# Substitutions in a minibinder against a TIGR02594 family protein

The target is a TIGR02594 family protein from Bacteroidota.

Target sequence: MNRAIEIGLSQIGIKEIRGRKDNPEVIKYFTEIGFDGGKFKDETAWCSAFVNWCCKKAGLEISGKLTARSWLKMGESVHSAPRLGDIVVLWREDIESWKGHVGFFVRKDKNWIWILGGNQNNEVKIKAYPQSRLLDFRRL

Starting binder sequence: SLREILLERVRANRGNPDFAEQLFILVDVGLNRFLAAVAEVAGDSSAEAIRQGRVSKERLRELVREAQRPR

Structure prediction before any mutation:
Amino acid sequence: MNRAIEIGLSQIGIKEIRGRKDNPEVIKYFTEIGFDGGKFKDETAWCSAFVNWCCKKAGLEISGKLTARSWLKMGESVHSAPRLGDIVVLWREDIESWKGHVGFFVRKDKNWIWILGGNQNNEVKIKAYPQSRLLDFRRL
Amino acid sequence: SLREILLERVRANRGNPDFAEQLFILVDVGLNRFLAAVAEVAGDSSAEAIRQGRVSKERLRELVREAQRPR
Repeated sequence: MNRAIEIGLSQIGIKEIRGRKDNPEVIKYFTEIGFDGGKFKDETAWCSAFVNWCCKKAGLEISGKLTARSWLKMGESVHSAPRLGDIVVLWREDIESWKGHVGFFVRKDKNWIWILGGNQNNEVKIKAYPQSRLLDFRRL
Repeated sequence: SLREILLERVRANRGNPDFAEQLFILVDVGLNRFLAAVAEVAGDSSAEAIRQGRVSKERLRELVREAQRPR
């Protein structure tokens, strides 16, 4: 069992309601990995902070960066055979942009990937994404 | 403890339809520790059997449906 995803699942339902620093449980994902939680605005993605936090609590390597695509350099690519708790990196807006989304693999079918992640509708939850958004699956 | 955190999450999300959908996904993947917390909140005596993987997926789905019923 991947311990990072177990830690992530314990966070389901934690959400940012409005503005920066509305929920200290969200802010902890930044501060406990070494960032100043007071400097981030509403538009700051916290999906990477969440994954970093879970991995750190599990004693695993972290990217240490707030960009989702920083995870493309972590661990080993397992692009054809993901398992529960592998890291999923998606592109956002444009495949060639720096923007992305990152979370933990839960399951997939031919059309969808279910991901446990932060900042999914402003919340820690499991959400489905189209397979076409996939950049890679990574295993630490 | 992880168990107490999970119990708090289950209680906080009672009646949340998005949470219920997540629980059904967790049944499908067999994530027993979280489902055992659902049983504990519901007052169901099978929590330890769930942790041990001794409860069928159909029984777990029934538990999720019961745990999401309005009081």

All structures and binding effects described here are computed predictions, not experimental measurements.

## Round 1: Ile25Met

Ile25Met, in the binder's second helix, ranks lower than the starting design, which remains the running best. The original isoleucine rests against target Ile126. The methionine variant cannot be placed on the target with confidence, so its contacts offer no explanation.

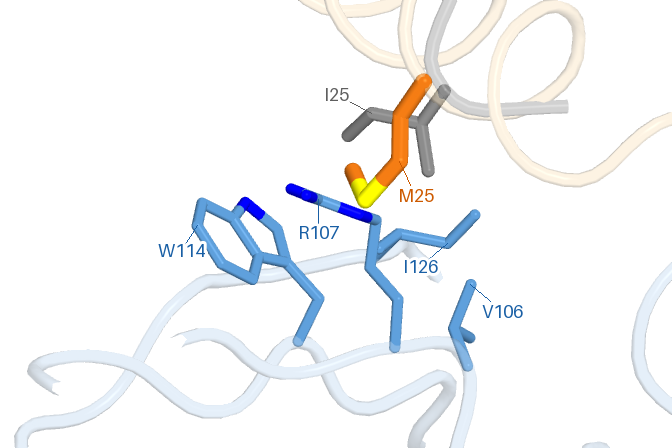
Ile25Met, with the old side chain in gray, the new one in orange, and target Val106, Arg107, Trp114 and Ile126 in blue. Throughout, dashed lines are the polar contacts of just the one model drawn; a bond that most other predictions lack is treated as absent in the text.

## Round 2: Ile5Ala

With Ile5Ala in the first helix, the design ranks far higher and becomes the running best. Isoleucine lies against target Ser10, whereas alanine only grazes it. Elsewhere, binder Arg9 gains contact with target Gln11, and binder Phe34 with target Ile12. Removing a stiff, β-branched side chain may let the helix settle more comfortably, and alanine also favors helical structure.

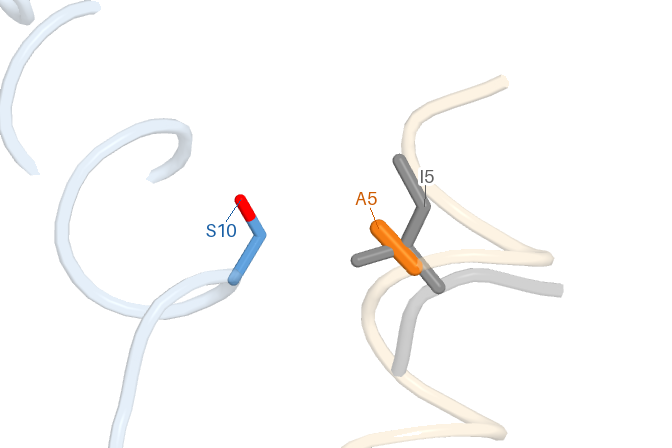
Ile5Ala beside target Ser10.

## Round 3: Gln22Val

Gln22Val, in the second helix, ranks far lower than the running best and is dropped. Glutamine lies along target Lys125 and Ile126 and hydrogen-bonds to the Ile126 backbone. Valine, shorter and nonpolar, cannot make that bond and only brushes target Ile12 and Ile126. The salt bridge from binder Asp18 to target Lys125 also disappears, as does the contact of binder Leu26 with target Ile126. New contacts from binder Leu2 and Leu31 evidently do not compensate.

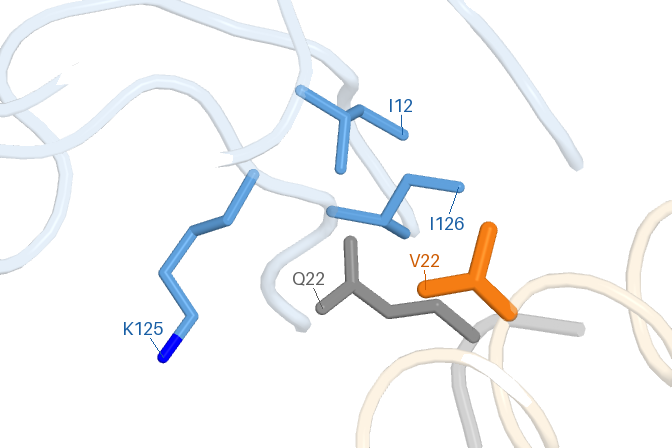
Gln22Val with target Ile12, Lys125 and Ile126.

## Round 4: Phe19His

The second-helix substitution Phe19His ranks far lower and is not kept. Phenylalanine sits against target Ile12, which histidine scarcely reaches. Binder Phe34 also loses contact with that residue, although binder Leu6 now meets target Leu9. A smaller, more polar ring is probably a poor cover for the target's hydrophobic isoleucine.

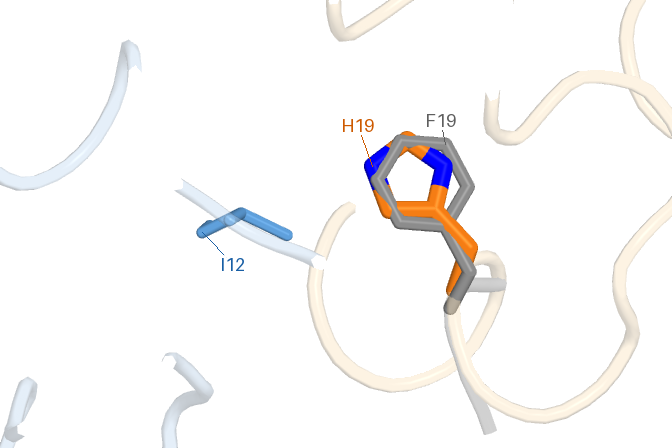
Phe19His beside target Ile12.

## Round 5: Leu31Ala

Leu31Ala, in the loop between the second and third helices, ranks higher and joins Ile5Ala in the running best. Leucine contacts target Met1, Leu9 and Leu84, while alanine keeps only a light touch on Met1 and Leu9. The reduced contact does not itself explain the gain, though the loop may accommodate a small side chain more easily.

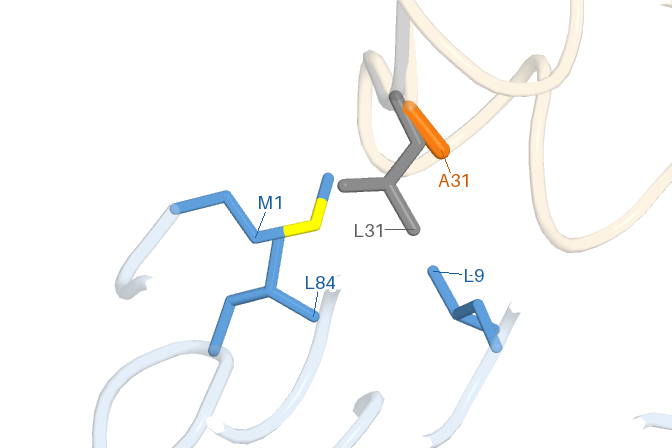
Leu31Ala with target Met1, Leu9 and Leu84.

## Round 6: Val29Leu

Introducing Val29Leu late in the second helix makes the design rank far lower, so valine stays. Valine fits against target Leu84 and Val106, but leucine retains only Val106. Binder Gln22 and Leu26 also lose their packing against target Ile126, and binder Arg9 loses its hydrogen bond to the backbone of target Ile12. Such scattered losses suggest that the longer side chain shifts the binder on the target.

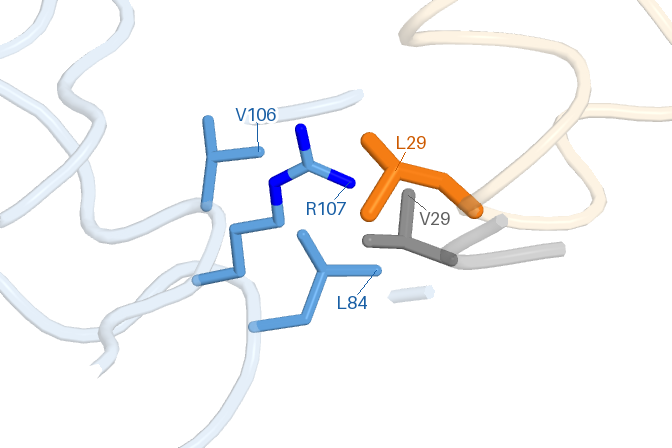
Val29Leu with target Leu84, Val106 and Arg107.

## Round 7: Ala5Gln

Ala5Gln ranks about level with the running best, which keeps its alanine. Where alanine hardly reaches target Ser10, glutamine hydrogen-bonds to it, and binder Arg9 gains packing against target Ile12. Since this larger residue is tolerated, isoleucine's drawback in the first helix probably lies in its branching or hydrophobicity more than its size.

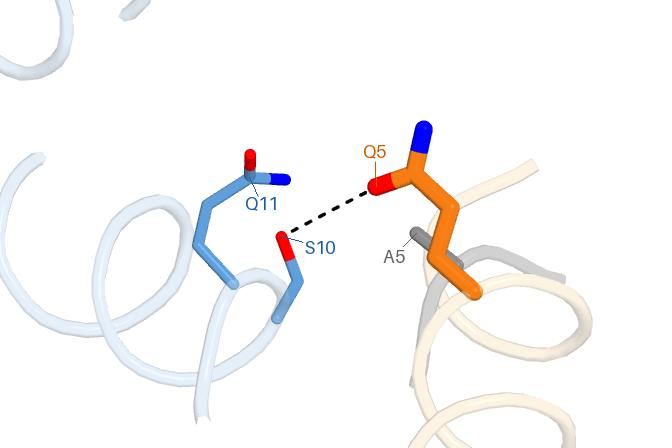
Ala5Gln with target Ser10 and Gln11.

## Round 8: Arg9Gln

The ranking hardly moves with Arg9Gln in the first helix, and arginine is retained. Arginine lies across target Ser10 and Gln11 and hydrogen-bonds to the backbone of target Ile12. Glutamine keeps only the Gln11 contact, which implies that neither the charge nor that hydrogen bond is essential to predicted binding.

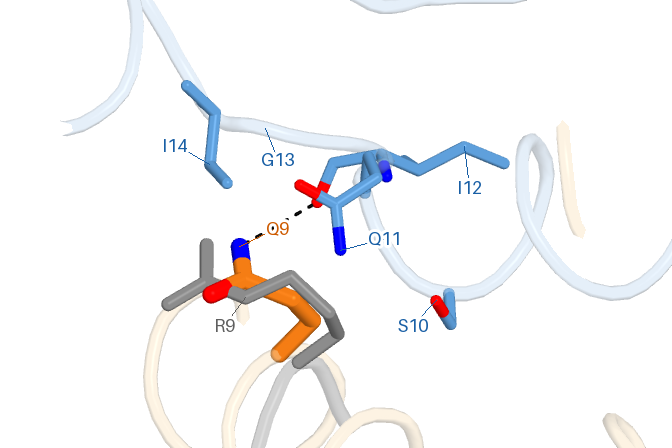
Arg9Gln with the target segment from Ser10 to Ile14.

## Round 9: Gln22Met

Gln22Met ranks far lower and is set aside. Methionine makes nonpolar contact with target Ile12 and Ile126, but gives up glutamine's contact with target Lys125 and its hydrogen bond to the Ile126 backbone. Binder Asp18 is no longer close to the like-charged target Glu123, yet this does not rescue the design. Because methionine has a similar reach to glutamine, the missing amide is the likely cause.

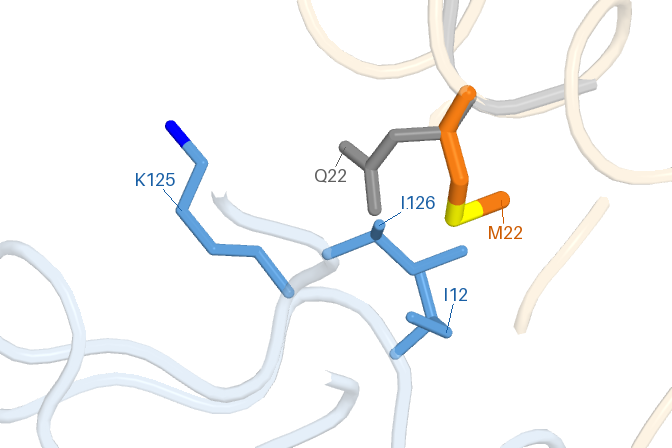
Gln22Met with target Ile12, Lys125 and Ile126.

## Round 10: Phe34Trp

In the third helix, Phe34Trp ranks far lower, leaving the running best unchanged. Phenylalanine touches both Leu9 and Ile12 of the target. Tryptophan stays against Leu9 and adds a hydrogen bond to its backbone, but loses Ile12. The bulkier ring may fit this surface poorly, at a cost that the new bond does not repay.

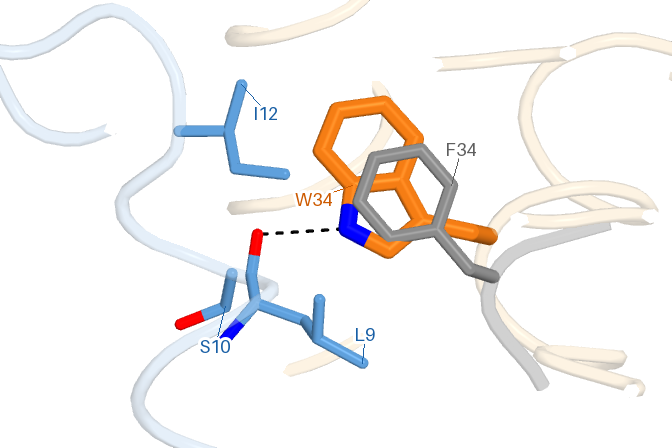
Phe34Trp with target Leu9, Ser10 and Ile12.

## Round 11: Gln22Val

Gln22Val, now made in a design carrying Leu31Ala, again ranks far lower and is discarded. Glutamine's packing and its hydrogen bond to the target backbone give way to faint contact with target Ile12 and Ile126. Binder Asp18 loses its salt bridge to target Lys125, and binder Phe19 its contact with target Ile12. The preference for glutamine thus holds with either residue at binder position 31.

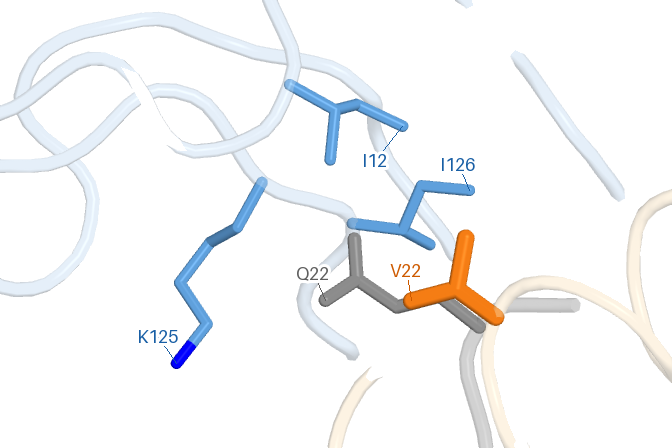
Gln22Val near target Ile12, Lys125 and Ile126.

## Round 12: Leu6Tyr

Leu6Tyr, in the first helix, ranks higher and is carried forward with Ile5Ala and Leu31Ala. Leucine contacts only target Ser10. Tyrosine spreads over target Glu6, Leu9 and Ser10 and hydrogen-bonds to the Glu6 backbone, so a broad ring with a polar tip appears to suit this target helix.

Elsewhere, binder Ile25 gains contact with target Arg107 and Trp114, and binder Val29 with target Arg107. Packing is lost between binder Arg33 and target Glu6, and between binder Phe34 and target Ile12, suggesting that the latter loss alone does not account for the Phe34Trp result.

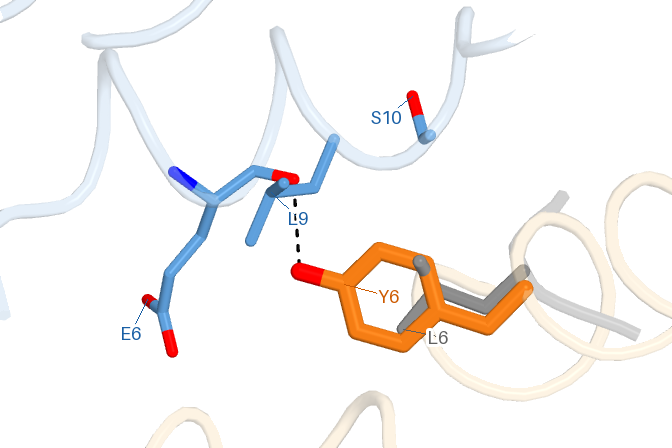
Leu6Tyr with target Glu6, Leu9 and Ser10.

## Round 13: Arg9Tyr

A design bearing Arg9Tyr ranks far lower than the running best and is not adopted. Arginine contacts target Ser10, Gln11 and the Ile12 backbone, but the variant has no reliable modelled placement for comparison. Given that glutamine is tolerated here, a rigid aromatic ring is a more plausible problem than the loss of charge.

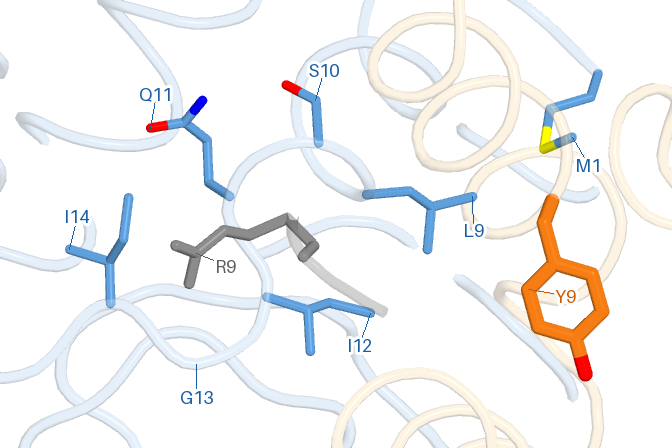
Arg9Tyr laid onto the earlier design's pose, with target Met1 and Leu9 through Ile14.

## Round 14: Arg33Lys

Arg33Lys, in the third helix, leaves the rank essentially unchanged, and arginine stays. Both side chains are positively charged and form a salt bridge with target Glu6, consistent with their being interchangeable here.

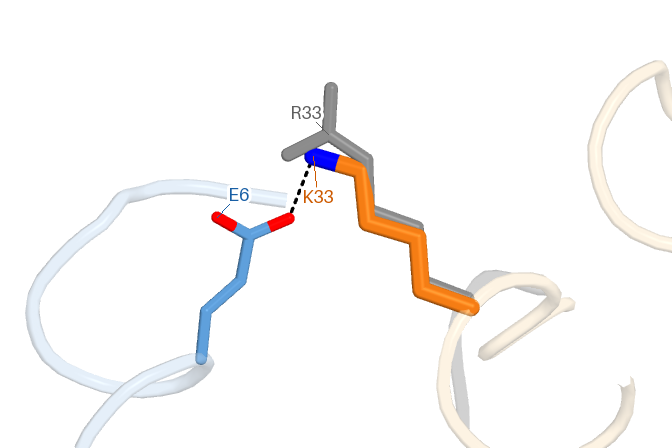
Arg33Lys beside target Glu6.

## Round 15: Ile25Leu

Ile25Leu ranks on a par with the running best and is not carried forward. Leucine preserves isoleucine's contacts with target Trp114 and Ile126 while losing that with Arg107. Either branched hydrophobic residue seems adequate, whereas the more flexible methionine ranks lower, albeit in the starting design.

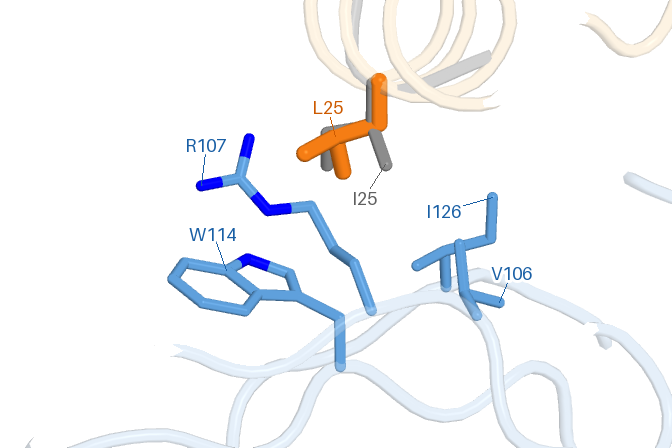
Ile25Leu with target Val106, Arg107, Trp114 and Ile126.

## Round 16: Asn13Leu

With Asn13Leu in the first helix, the design ranks about the same, so asparagine remains. Its hydrogen bond to the backbone of target Ile12 is exchanged for leucine's packing against target Ile12 and Gly13. The two kinds of interaction may be of similar value at this site.

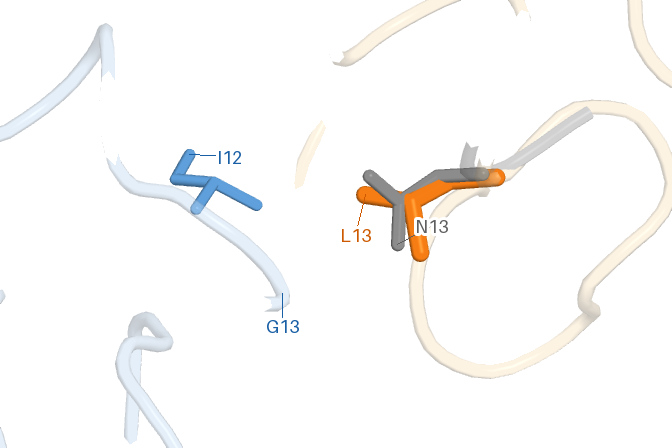
Asn13Leu with target Ile12 and Gly13.

## Round 17: Val41Leu

Val41Leu, in the third helix, makes no clear difference to the ranking and is left out. Neither residue has a steady contact with the target. Binder Ile25 loses its contacts with target Arg107 and Trp114, apparently at little cost.

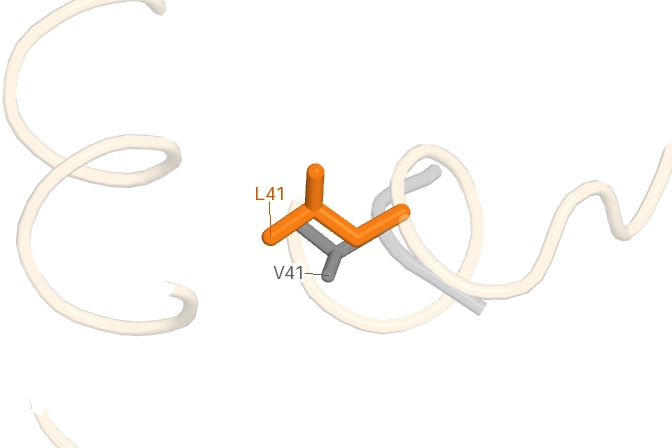
Val41Leu, with no target residue close enough to be drawn.

## Round 18: Asn16Ser

The rank holds roughly steady with Asn16Ser, and the running best is unchanged. The position lies in the loop between the first and second helices, where neither asparagine nor serine consistently reaches the target.

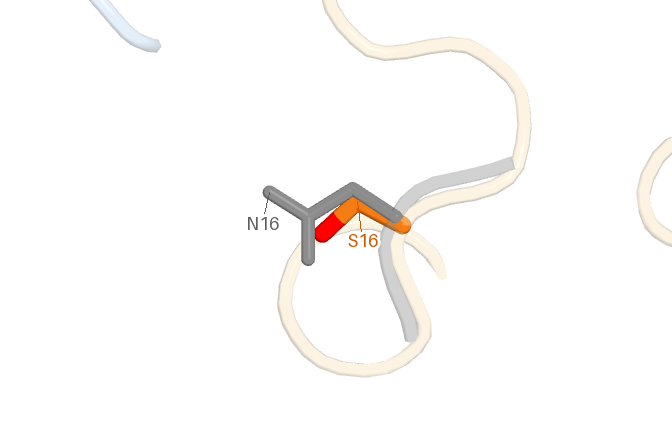
Asn16Ser, with no target residue near enough to show.

## Round 19: Arg33Ser

Arg33Ser ranks about equal to the running best and is not retained. Serine loses the salt bridge to target Glu6 and makes no lasting target contact, while binder Ala31 gains contact with target Met1. Together with the lysine result, this suggests that the salt bridge adds little to predicted affinity.

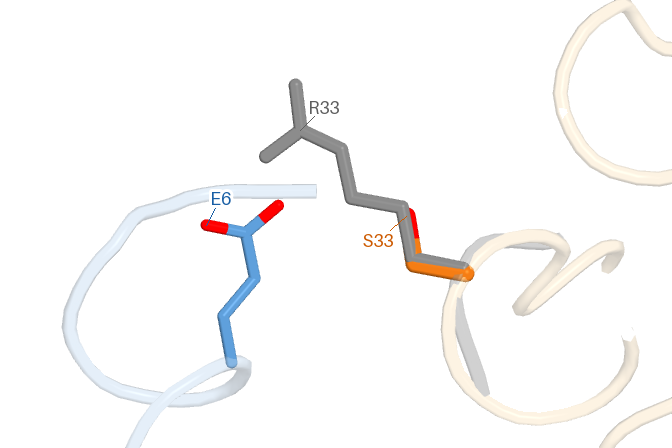
Arg33Ser beside target Glu6.

## The design with Ile5Ala, Leu6Tyr and Leu31Ala

The best design overall carries Ile5Ala, Leu6Tyr and Leu31Ala. It ranks far higher than the start, and its interface is predicted with confidence.

Final binder sequence: SLREAYLERVRANRGNPDFAEQLFILVDVGANRFLAAVAEVAGDSSAEAIRQGRVSKERLRELVREAQRPR

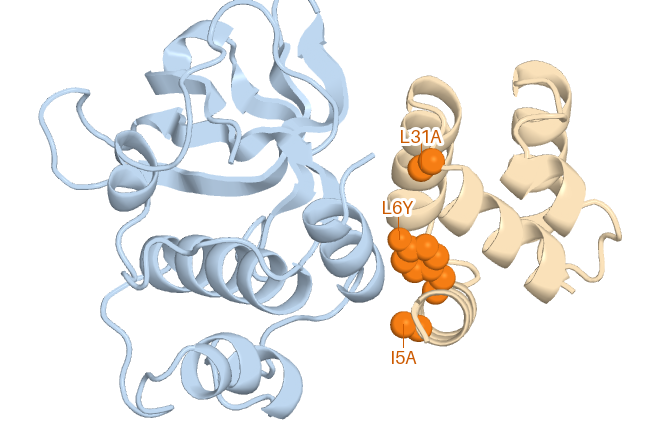
The final complex, with the target in pale blue, the binder in pale orange, and binder Ala5, Tyr6 and Ala31 as orange spheres.

The predictions favor an interface built around the binder's second helix. Position 22 calls for glutamine, whose amide bonds to the backbone of target Ile126; valine and methionine both rank far lower. Around it, the preferred binder residues are phenylalanine at 19 against target Ile12, isoleucine or leucine at 25 against target Trp114 and Ile126, and a compact valine at 29 against target Leu84, Val106 and Arg107. Binder Leu26 and the salt bridges from binder Asp18 and Asp28 to target Lys125 and Arg107 also belong to this surface, but are not tested directly.

Along the target helix bearing Glu6, Leu9 and Ser10, the predictions favor tyrosine at binder position 6, alanine or glutamine over isoleucine at 5, and phenylalanine at 34. Alanine is preferred to leucine at loop position 31. Binder positions 13, 16, 33 and 41 accept the alternatives tried, and position 9 accepts glutamine. The predictions argue against histidine at 19, methionine at 25, tyrosine at 9, and the added bulk of leucine at 29 or tryptophan at 34.